Nanobody design against the RovC-like DNA-binding domain

An aspartate projecting from a helix was the most distinctive residue of this site, a charged hydrogen-bond acceptor set beside a patch of methionine and leucine. It belonged to a bacterial target, the T6SS transcription factor RovC-like DNA-binding domain-containing protein. All structures and binding effects described here were computed, and experiments would be needed to confirm them.

The target sequence was: MRVTISSLQDVPPQGAVVTEYDRRHMTQYMRLLDAAGEGASWQEAAQIILGLDAQKEPERVRLVHDAHLERARWLSSEGYRQLAAGRTG

The starting nanobody was: EVQLVESGGGVVQPGGSLRLSCAASGFTFSRYSMYWYRQAAGIERELIAYINVDGTIIYVDSVKGRFTISRDNSENTMYLQMNSLRAEDTGLYYCARGRSIRALLLLGADDLDHWGQGTLVTVSS

Predicted structure:
């Protein structure tokens, strides 16, 4: 059995291409989008989805949460735009 | 009782197309994000696509550009249009329902607890 251990970086690797980091964290990205859509606080989302302690390091945890949520939104906008372009409008 | 039933699998040649359906019942479908996973023999299930209640969509890049996820809330059904199929797409395809953040907080680590039985897709020459 192969176990892949992912460590959470403070900021995902940036760029216009999906990275191996992105593939490993895709579930977390999708859950961050769900939490944002439900109106959850960044503290709740970071603790429940990313496993970070917002009370210990609130400024860092906020940055980590926001960077990953922004990456998730970028991933969704590329997929959404491809679908929308196929429909013409 | 929550139920998810996949259909539309079959045998197809490389380059062919299939459309999968996931019929949902027992819950308010329009209020949940939905996921497609697949599982090849001897391998763990892999996430392939996601659709949120607001229409936000993510694909993993191995299927991006070839697969299209959609949902019809009036029919309580999610779809996966699969084009340009390859041998590595062969597997059992499952739909799954997402959990809310509050359900995750209350229930711990289990993030997907409702799965269909799967529909088999075989891509072979």
């Amino acid at each position: 059995m192969r176990v892949t251990i992912s460590s959470l970086q403070d900021v995902p690797p940036q760029g216009a291409v999906v990275t191996e980091y992105d593939r490993r964290h895709m579930t977390q990205y999708m859950r961050l989008l769900d939490a944002a859509g439900e109106g959850a606080s960044w503290q709740e989302a970071a603790q429940i989805i990313l496993g970070l302690d917002a009370q210990k390091e609130p400024e860092r945890v906020r940055l980590v949460h926001d960077a990953h949520l922004e990456r998730a939104r970028w991933l969704s906008s590329e997929g959404y735009r491809q679908l929308a372009a196929g429909r013409t409008g | 009782e929550v139920q998810l039933v996949e259909s539309g699998g079959g045998v197809v040649q490389p380059g062919g197309s299939l459309r999968l359906s996931c019929a949902a019942s027992g819950f308010t479908f329009s209020r949940y994000s939905m996921y497609w996973y697949r599982q090849a023999a001897g391998i763990e299930r892999e996430l392939i696509a996601y659709i949120n209640v607001d229409g936000t969509i993510i694909y993993v890049d191995s299927v991006k550009g070839r697969f299209t996820i959609s949902r019809d809330n009036s029919e309580n059904t999610m779809y996966l249009q699969m084009n340009s199929l390859r041998a590595e797409d062969t597997g059992l395809y499952y739909c799954a329902r997402g959990r809310s953040i509050r359900a995750l907080l209350l229930l711990g680590a289990d993030d997907l607890d409702h799965w269909g039985q799967g529909t088999l897709v075989t891509v072979s020459s």

Numbering ran sequentially along each chain, without an antibody scheme. The aspartate, target D34, accepted hydrogen bonds from binder S33 and Y35 in CDR1 and Y50 in CDR2. Both tyrosines also rested against target M30, as did binder L47 and I58. In CDR3, binder I101 and L105 lay against target I48. Salt bridges joined binder D61 to target R23 and binder D111 to target R31. Every substitution was made in the binder, and each mutant was compared with the current lead, initially this starting design.

T56Q, in CDR2, improved predicted binding. The threonine had only grazed target L33 and S76, and the longer glutamine did the same while also brushing target R73. Farther away, binder I101 gained packing against target A35. The light local contacts did not clearly explain the gain, but Q56 was carried forward.

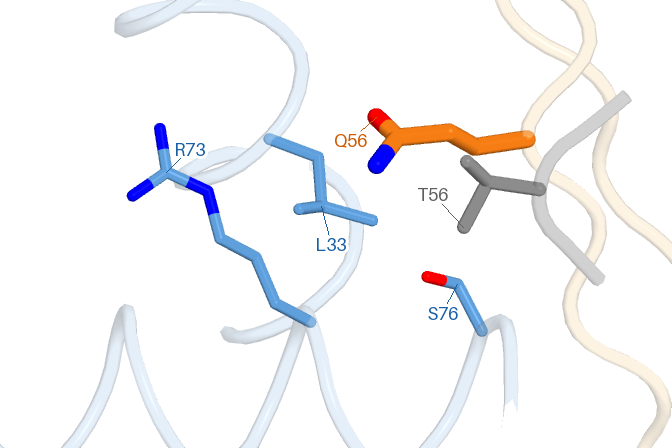
T56Q is shown with the old side chain in gray, the new one in orange, and target L33, R73 and S76 in blue. Here and below, any dashes link polar atoms that lie close in one sampled model; a bond that most other predictions lack is treated as absent in the text.

I58H, also in CDR2, ranked far lower. Isoleucine had sat against target M26, M30, L75 and S76, a largely nonpolar surface, and the mutant could not be placed reliably on the target. A flat, polar imidazole was probably a poor replacement for a branched hydrocarbon there.

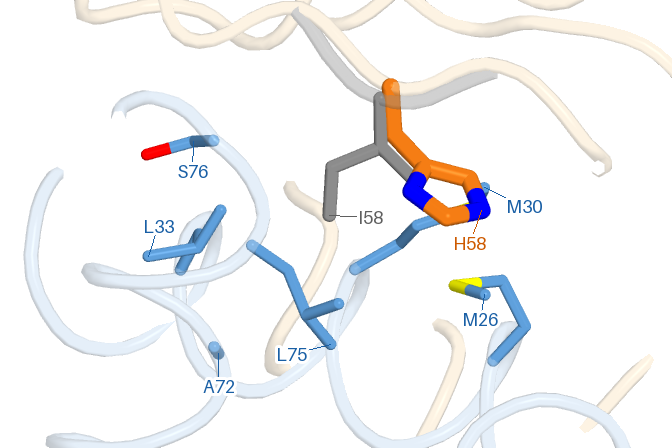
I58H is laid onto the earlier design's pose, among target M26, M30, L33, A72, L75 and S76.

Y35G in CDR1 and Y50M in CDR2 together greatly reduced predicted binding. Both tyrosines had covered target M30 and hydrogen-bonded to target D34, and Y50 had also bonded to the M30 backbone. No dependable complex emerged without them. Removing both rings and their hydroxyls plausibly hollowed out the interface, although the share of each substitution was unknown.

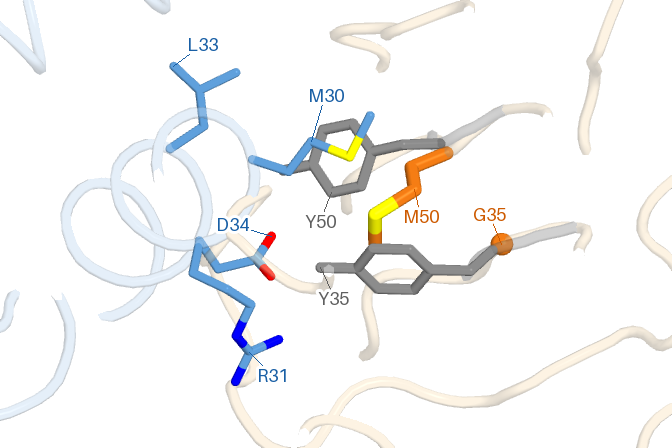
Y35G and Y50M are overlaid on the earlier design's pose, with target M30, R31, L33 and D34.

With N52E in CDR2, the design ranked far below the current lead. Asparagine had made only glancing contact with target L33 and D34, and the mutant's placement was uncertain. Glutamate may have brought a negative charge too close to target D34, which would make even a lightly engaged position sensitive.

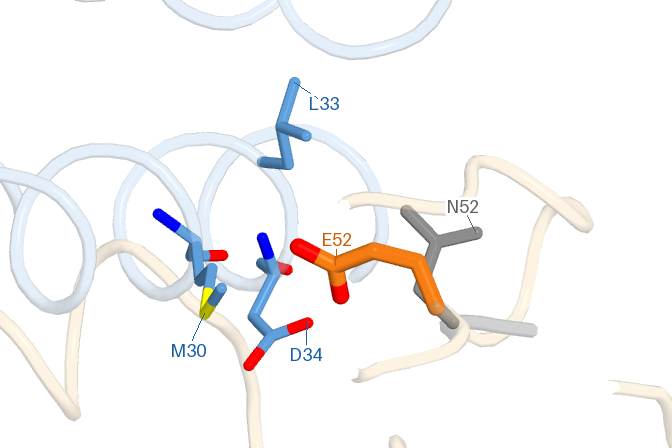
N52E is superimposed on the earlier design's pose, near target M30, L33 and D34.

The CDR3 pair G98E and R102N sharply reduced predicted binding. Binder G98 had made no consistent target contact, while R102 had just reached target E38. The mutant gave no trustworthy pose. Adding an acid while removing a base may have been unfavorable near target D34 and E38, but neither substitution could be blamed alone.

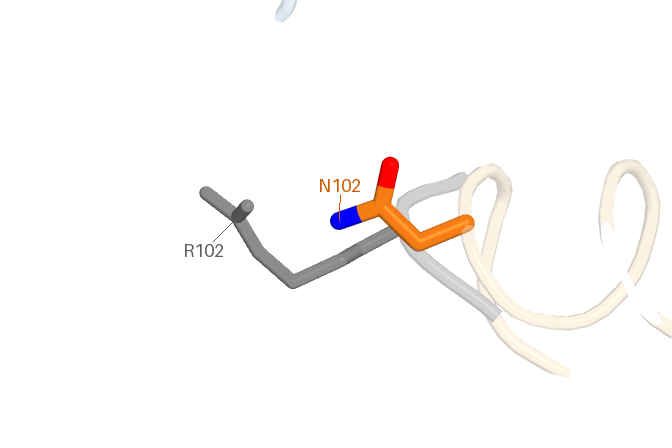
R102N is shown with no target residue close enough to be drawn.

S33R, in CDR1, ranked much lower. The small serine had donated a hydrogen bond to target D34, and no convincing arrangement was found with arginine. Although arginine often pairs well with aspartate, it was probably too long for a space that serine already spanned.

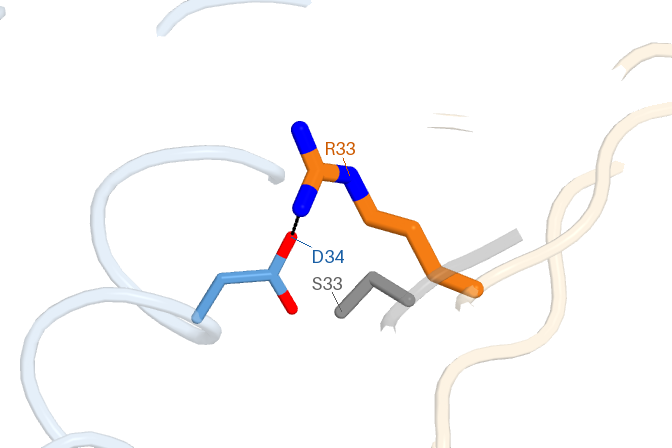
S33R is shown beside target D34.

Combining Y50W in CDR2 with R99E in CDR3 reduced predicted binding. Y50 had hydrogen-bonded to target D34 and the target M30 backbone, whereas R99 had only skimmed target E38. The new contacts could not be modelled with confidence. Tryptophan's bulk and lack of a hydroxyl offered one explanation, and charge reversal near an acid offered another.

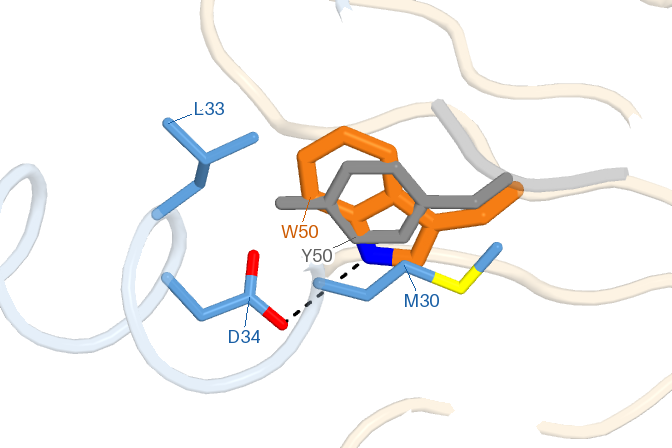
Y50W is shown with target M30, L33 and D34.

G98R, in CDR3, ranked higher. Where glycine had offered no lasting contact, arginine lay against target R31, and binder L105 gained packing against target E44. This brought two positive charges close together, but arginines can stack through their flat guanidinium groups, and the added packing may have outweighed the repulsion. The current lead now carried Q56 and R98.

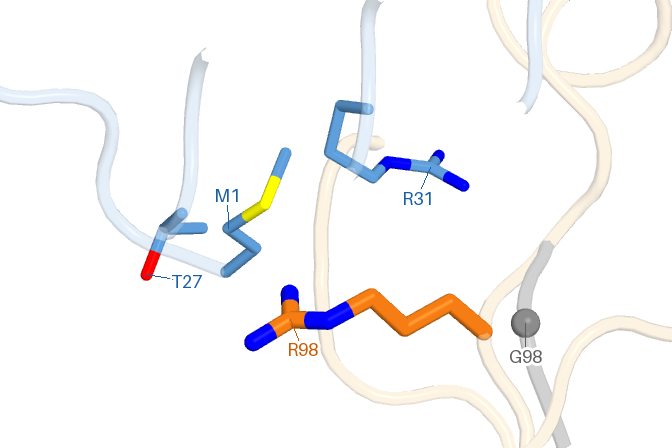
G98R is shown with target M1, T27 and R31.

Predicted binding was reduced by D110L, farther along CDR3. Aspartate had been in marginal contact with target R31 and I48, while leucine found no regular partner. The substitution may have removed a useful negative charge near target R31 without supplying any packing in return.

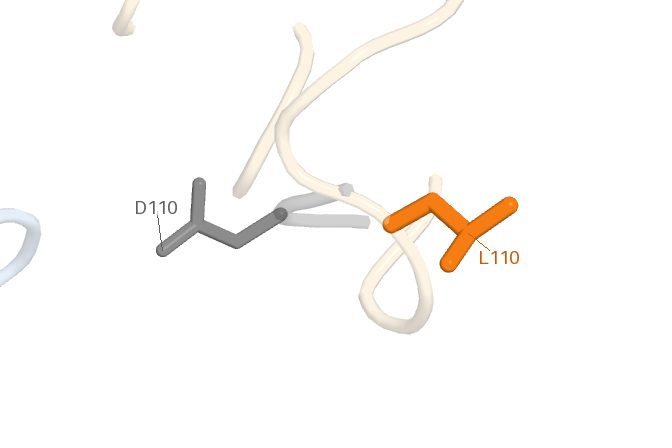
D110L is shown with the old binder laid onto the new pose and no target residue near enough to be drawn.

R98N, in CDR3, ranked far lower. Asparagine still packed against target R31, removed the pairing of like charges and added a hydrogen bond to target D34. These apparently favorable contacts did not explain the large drop, a reminder that an extra hydrogen bond need not make a better design. R98 stayed.

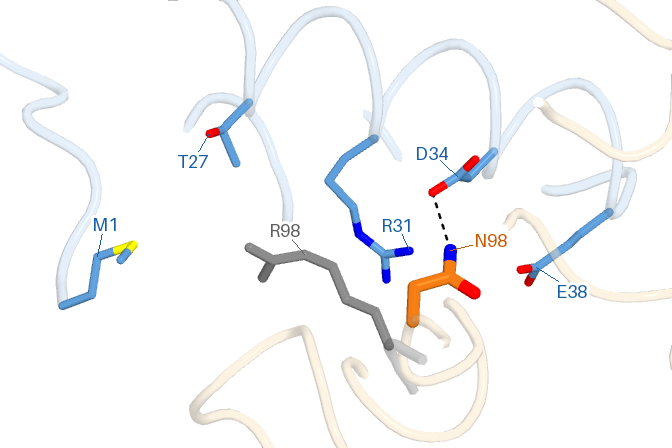
R98N is shown with target M1, T27, R31, D34 and E38.

The charge reversal R102D, in CDR3, reduced predicted binding. Arginine had hydrogen-bonded to the backbone of target G39, whereas aspartate only brushed target E38. The nanobody shifted, so that binder Y35 lost its bond to target D34, Y50 its packing against target L33, and I101 its backbone bond to target E38. Repulsion from that glutamate may have displaced the loop and disturbed the wider interface.

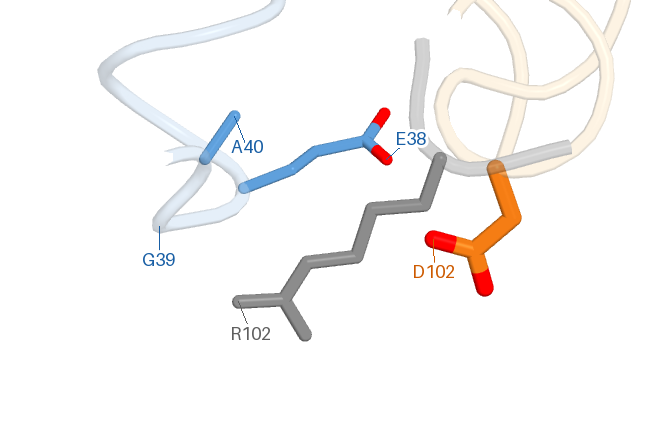
R102D is shown next to target E38, G39 and A40.

S100D, in the same loop, ranked below the current lead. Serine had lightly touched target R31 and E38, and aspartate put its negative charge close to that glutamate. Binder K64 gained packing against target Y80, but this apparently did not offset the likely repulsion.

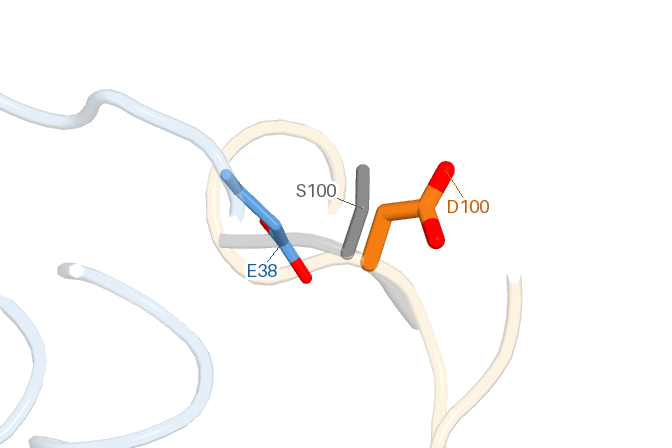
S100D is shown beside target E38.

L105M, in CDR3, left predicted binding essentially unchanged. Methionine rested on target E44 and I48 just as leucine had, and binder K64 again met target Y80. Either nonpolar side chain seemed able to cover this surface, and L105 was kept.

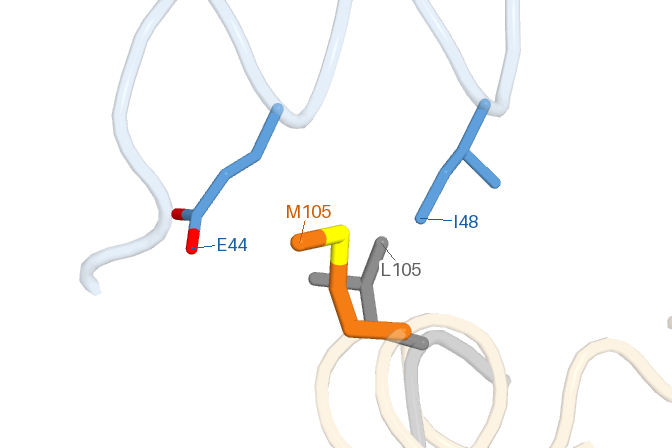
L105M is shown with target E44 and I48.

A mutant combining the CDR2 reversion Q56T with R102A in CDR3 ranked lower. Threonine, like glutamine, only skimmed target L33 and S76. Alanine gave up the arginine's bond to the target G39 backbone, although its own backbone bonded to target E38. The earlier gain from T56Q suggested that the reversion contributed, but the cost of R102A was not isolated.

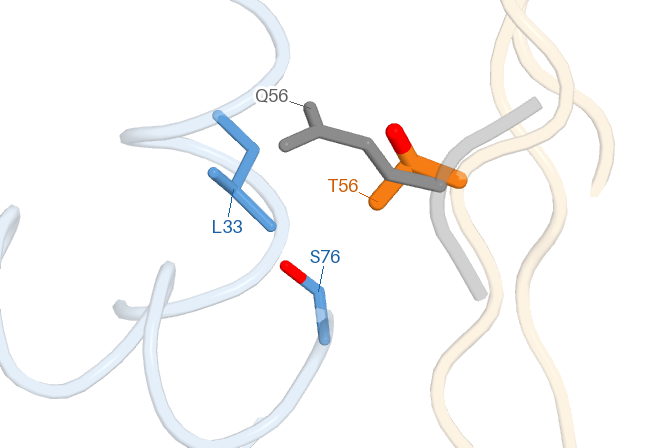
Q56T is shown with target L33 and S76.

Y50D, in CDR2, greatly reduced predicted binding. Tyrosine had spread across target M30, L33 and D34 while hydrogen-bonding to the first and last, and the mutant had no reliable pose. This single substitution showed that position 50 mattered in itself, probably because aspartate both removed the ring and set an acid against target D34.

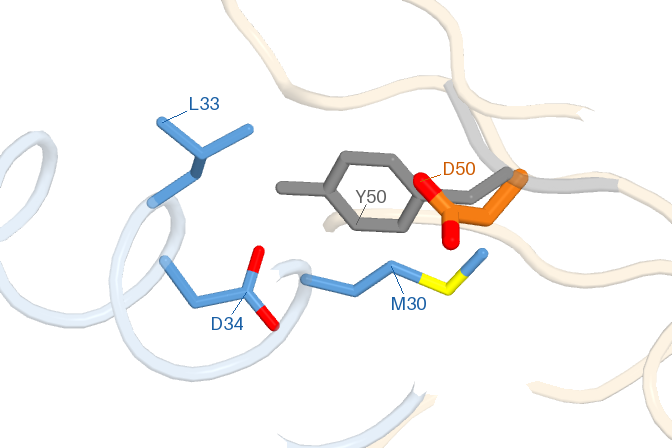
Y50D is laid onto the earlier design's pose, with target M30, L33 and D34.

Y50M in CDR2 with I101L in CDR3 ranked far lower. M50 kept packing against target M30 but lost the tyrosine's hydrogen bonds. L101 retained target I48 and I49, yet lacked the isoleucine's contacts with target R31, A35 and E38, including the backbone bond. Binder Y35 also lost its bond to target D34, and L105 its contact with target E44. Both substituted positions lost contacts, so either could have driven the drop.

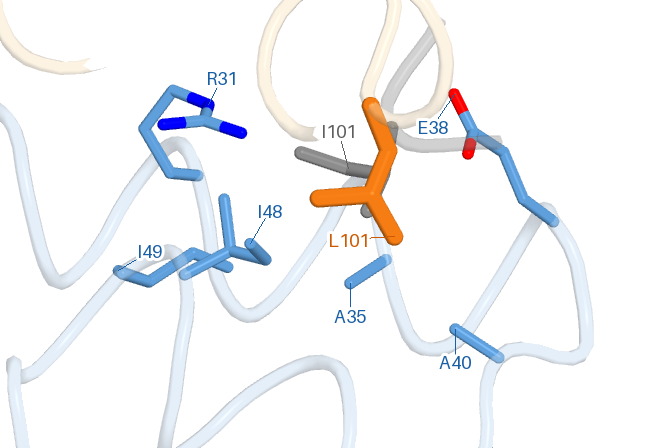
I101L is shown among target R31, A35, E38, A40, I48 and I49.

Y35W in CDR1 with A109I in CDR3 improved predicted binding. Tryptophan gave up the tyrosine's hydrogen bond to target D34 but extended its packing from target M30 to T27 and R31. Binder I101 gained contact with target D34 and lost it with target I49. Neither residue at position 109 engaged the target consistently. The broader ring was therefore the likelier cause, although an indirect effect of I109 on the loop remained possible. Both substitutions were kept.

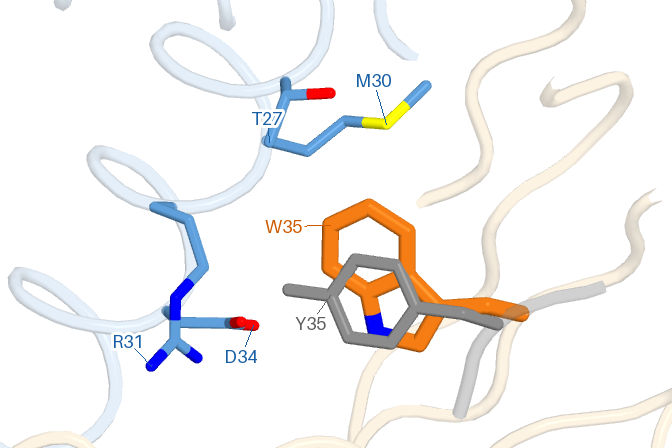
Y35W is shown with target T27, M30, R31 and D34.

That mutant was the best design overall, carrying Y35W, T56Q, G98R and A109I. It ranked far higher than the starting nanobody, and its interface was predicted with moderate confidence.

Its sequence was: EVQLVESGGGVVQPGGSLRLSCAASGFTFSRYSMWWYRQAAGIERELIAYINVDGQIIYVDSVKGRFTISRDNSENTMYLQMNSLRAEDTGLYYCARRRSIRALLLLGIDDLDHWGQGTLVTVSS

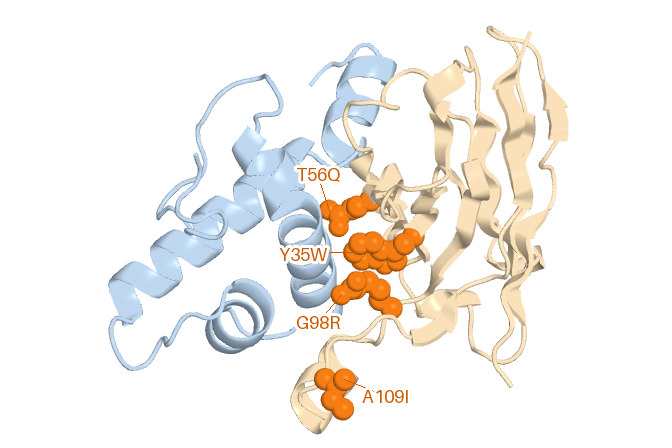
The whole final complex is shown with the target in pale blue, the binder in pale orange, and side chains that differ from the start as orange spheres.

The predictions favored a binder that covered target M30 while supplying hydrogen bonds to target D34. That meant a small donor at binder position 33, tyrosine at 50, a broad aromatic ring at 35, and nonpolar side chains at 47 and 58, although 47 was never varied. At the edge of the site, glutamine was preferred to threonine at 56.

In CDR3, the predictions favored arginine at 98 against target R31. The best design also held I101 against target D34, A35 and E38, and L104 and L105 against target I48, with methionine tolerated at 105. Backbone hydrogen bonds tied binder R99 to target R31, and binder I101 and R102 to target E38. Acids had a place opposite the target's arginines, where binder D61 paired with target R23 and binder D110 with target R31.

The changes to avoid, by these predictions, were new acids near target D34 and E38, as at binder positions 50, 52, 100 and 102, along with a long side chain at 33, a polar ring at 58, asparagine at 98 and leucine in place of the acid at 110. Every mutant that replaced binder Y50, alone or in combination, ranked lower.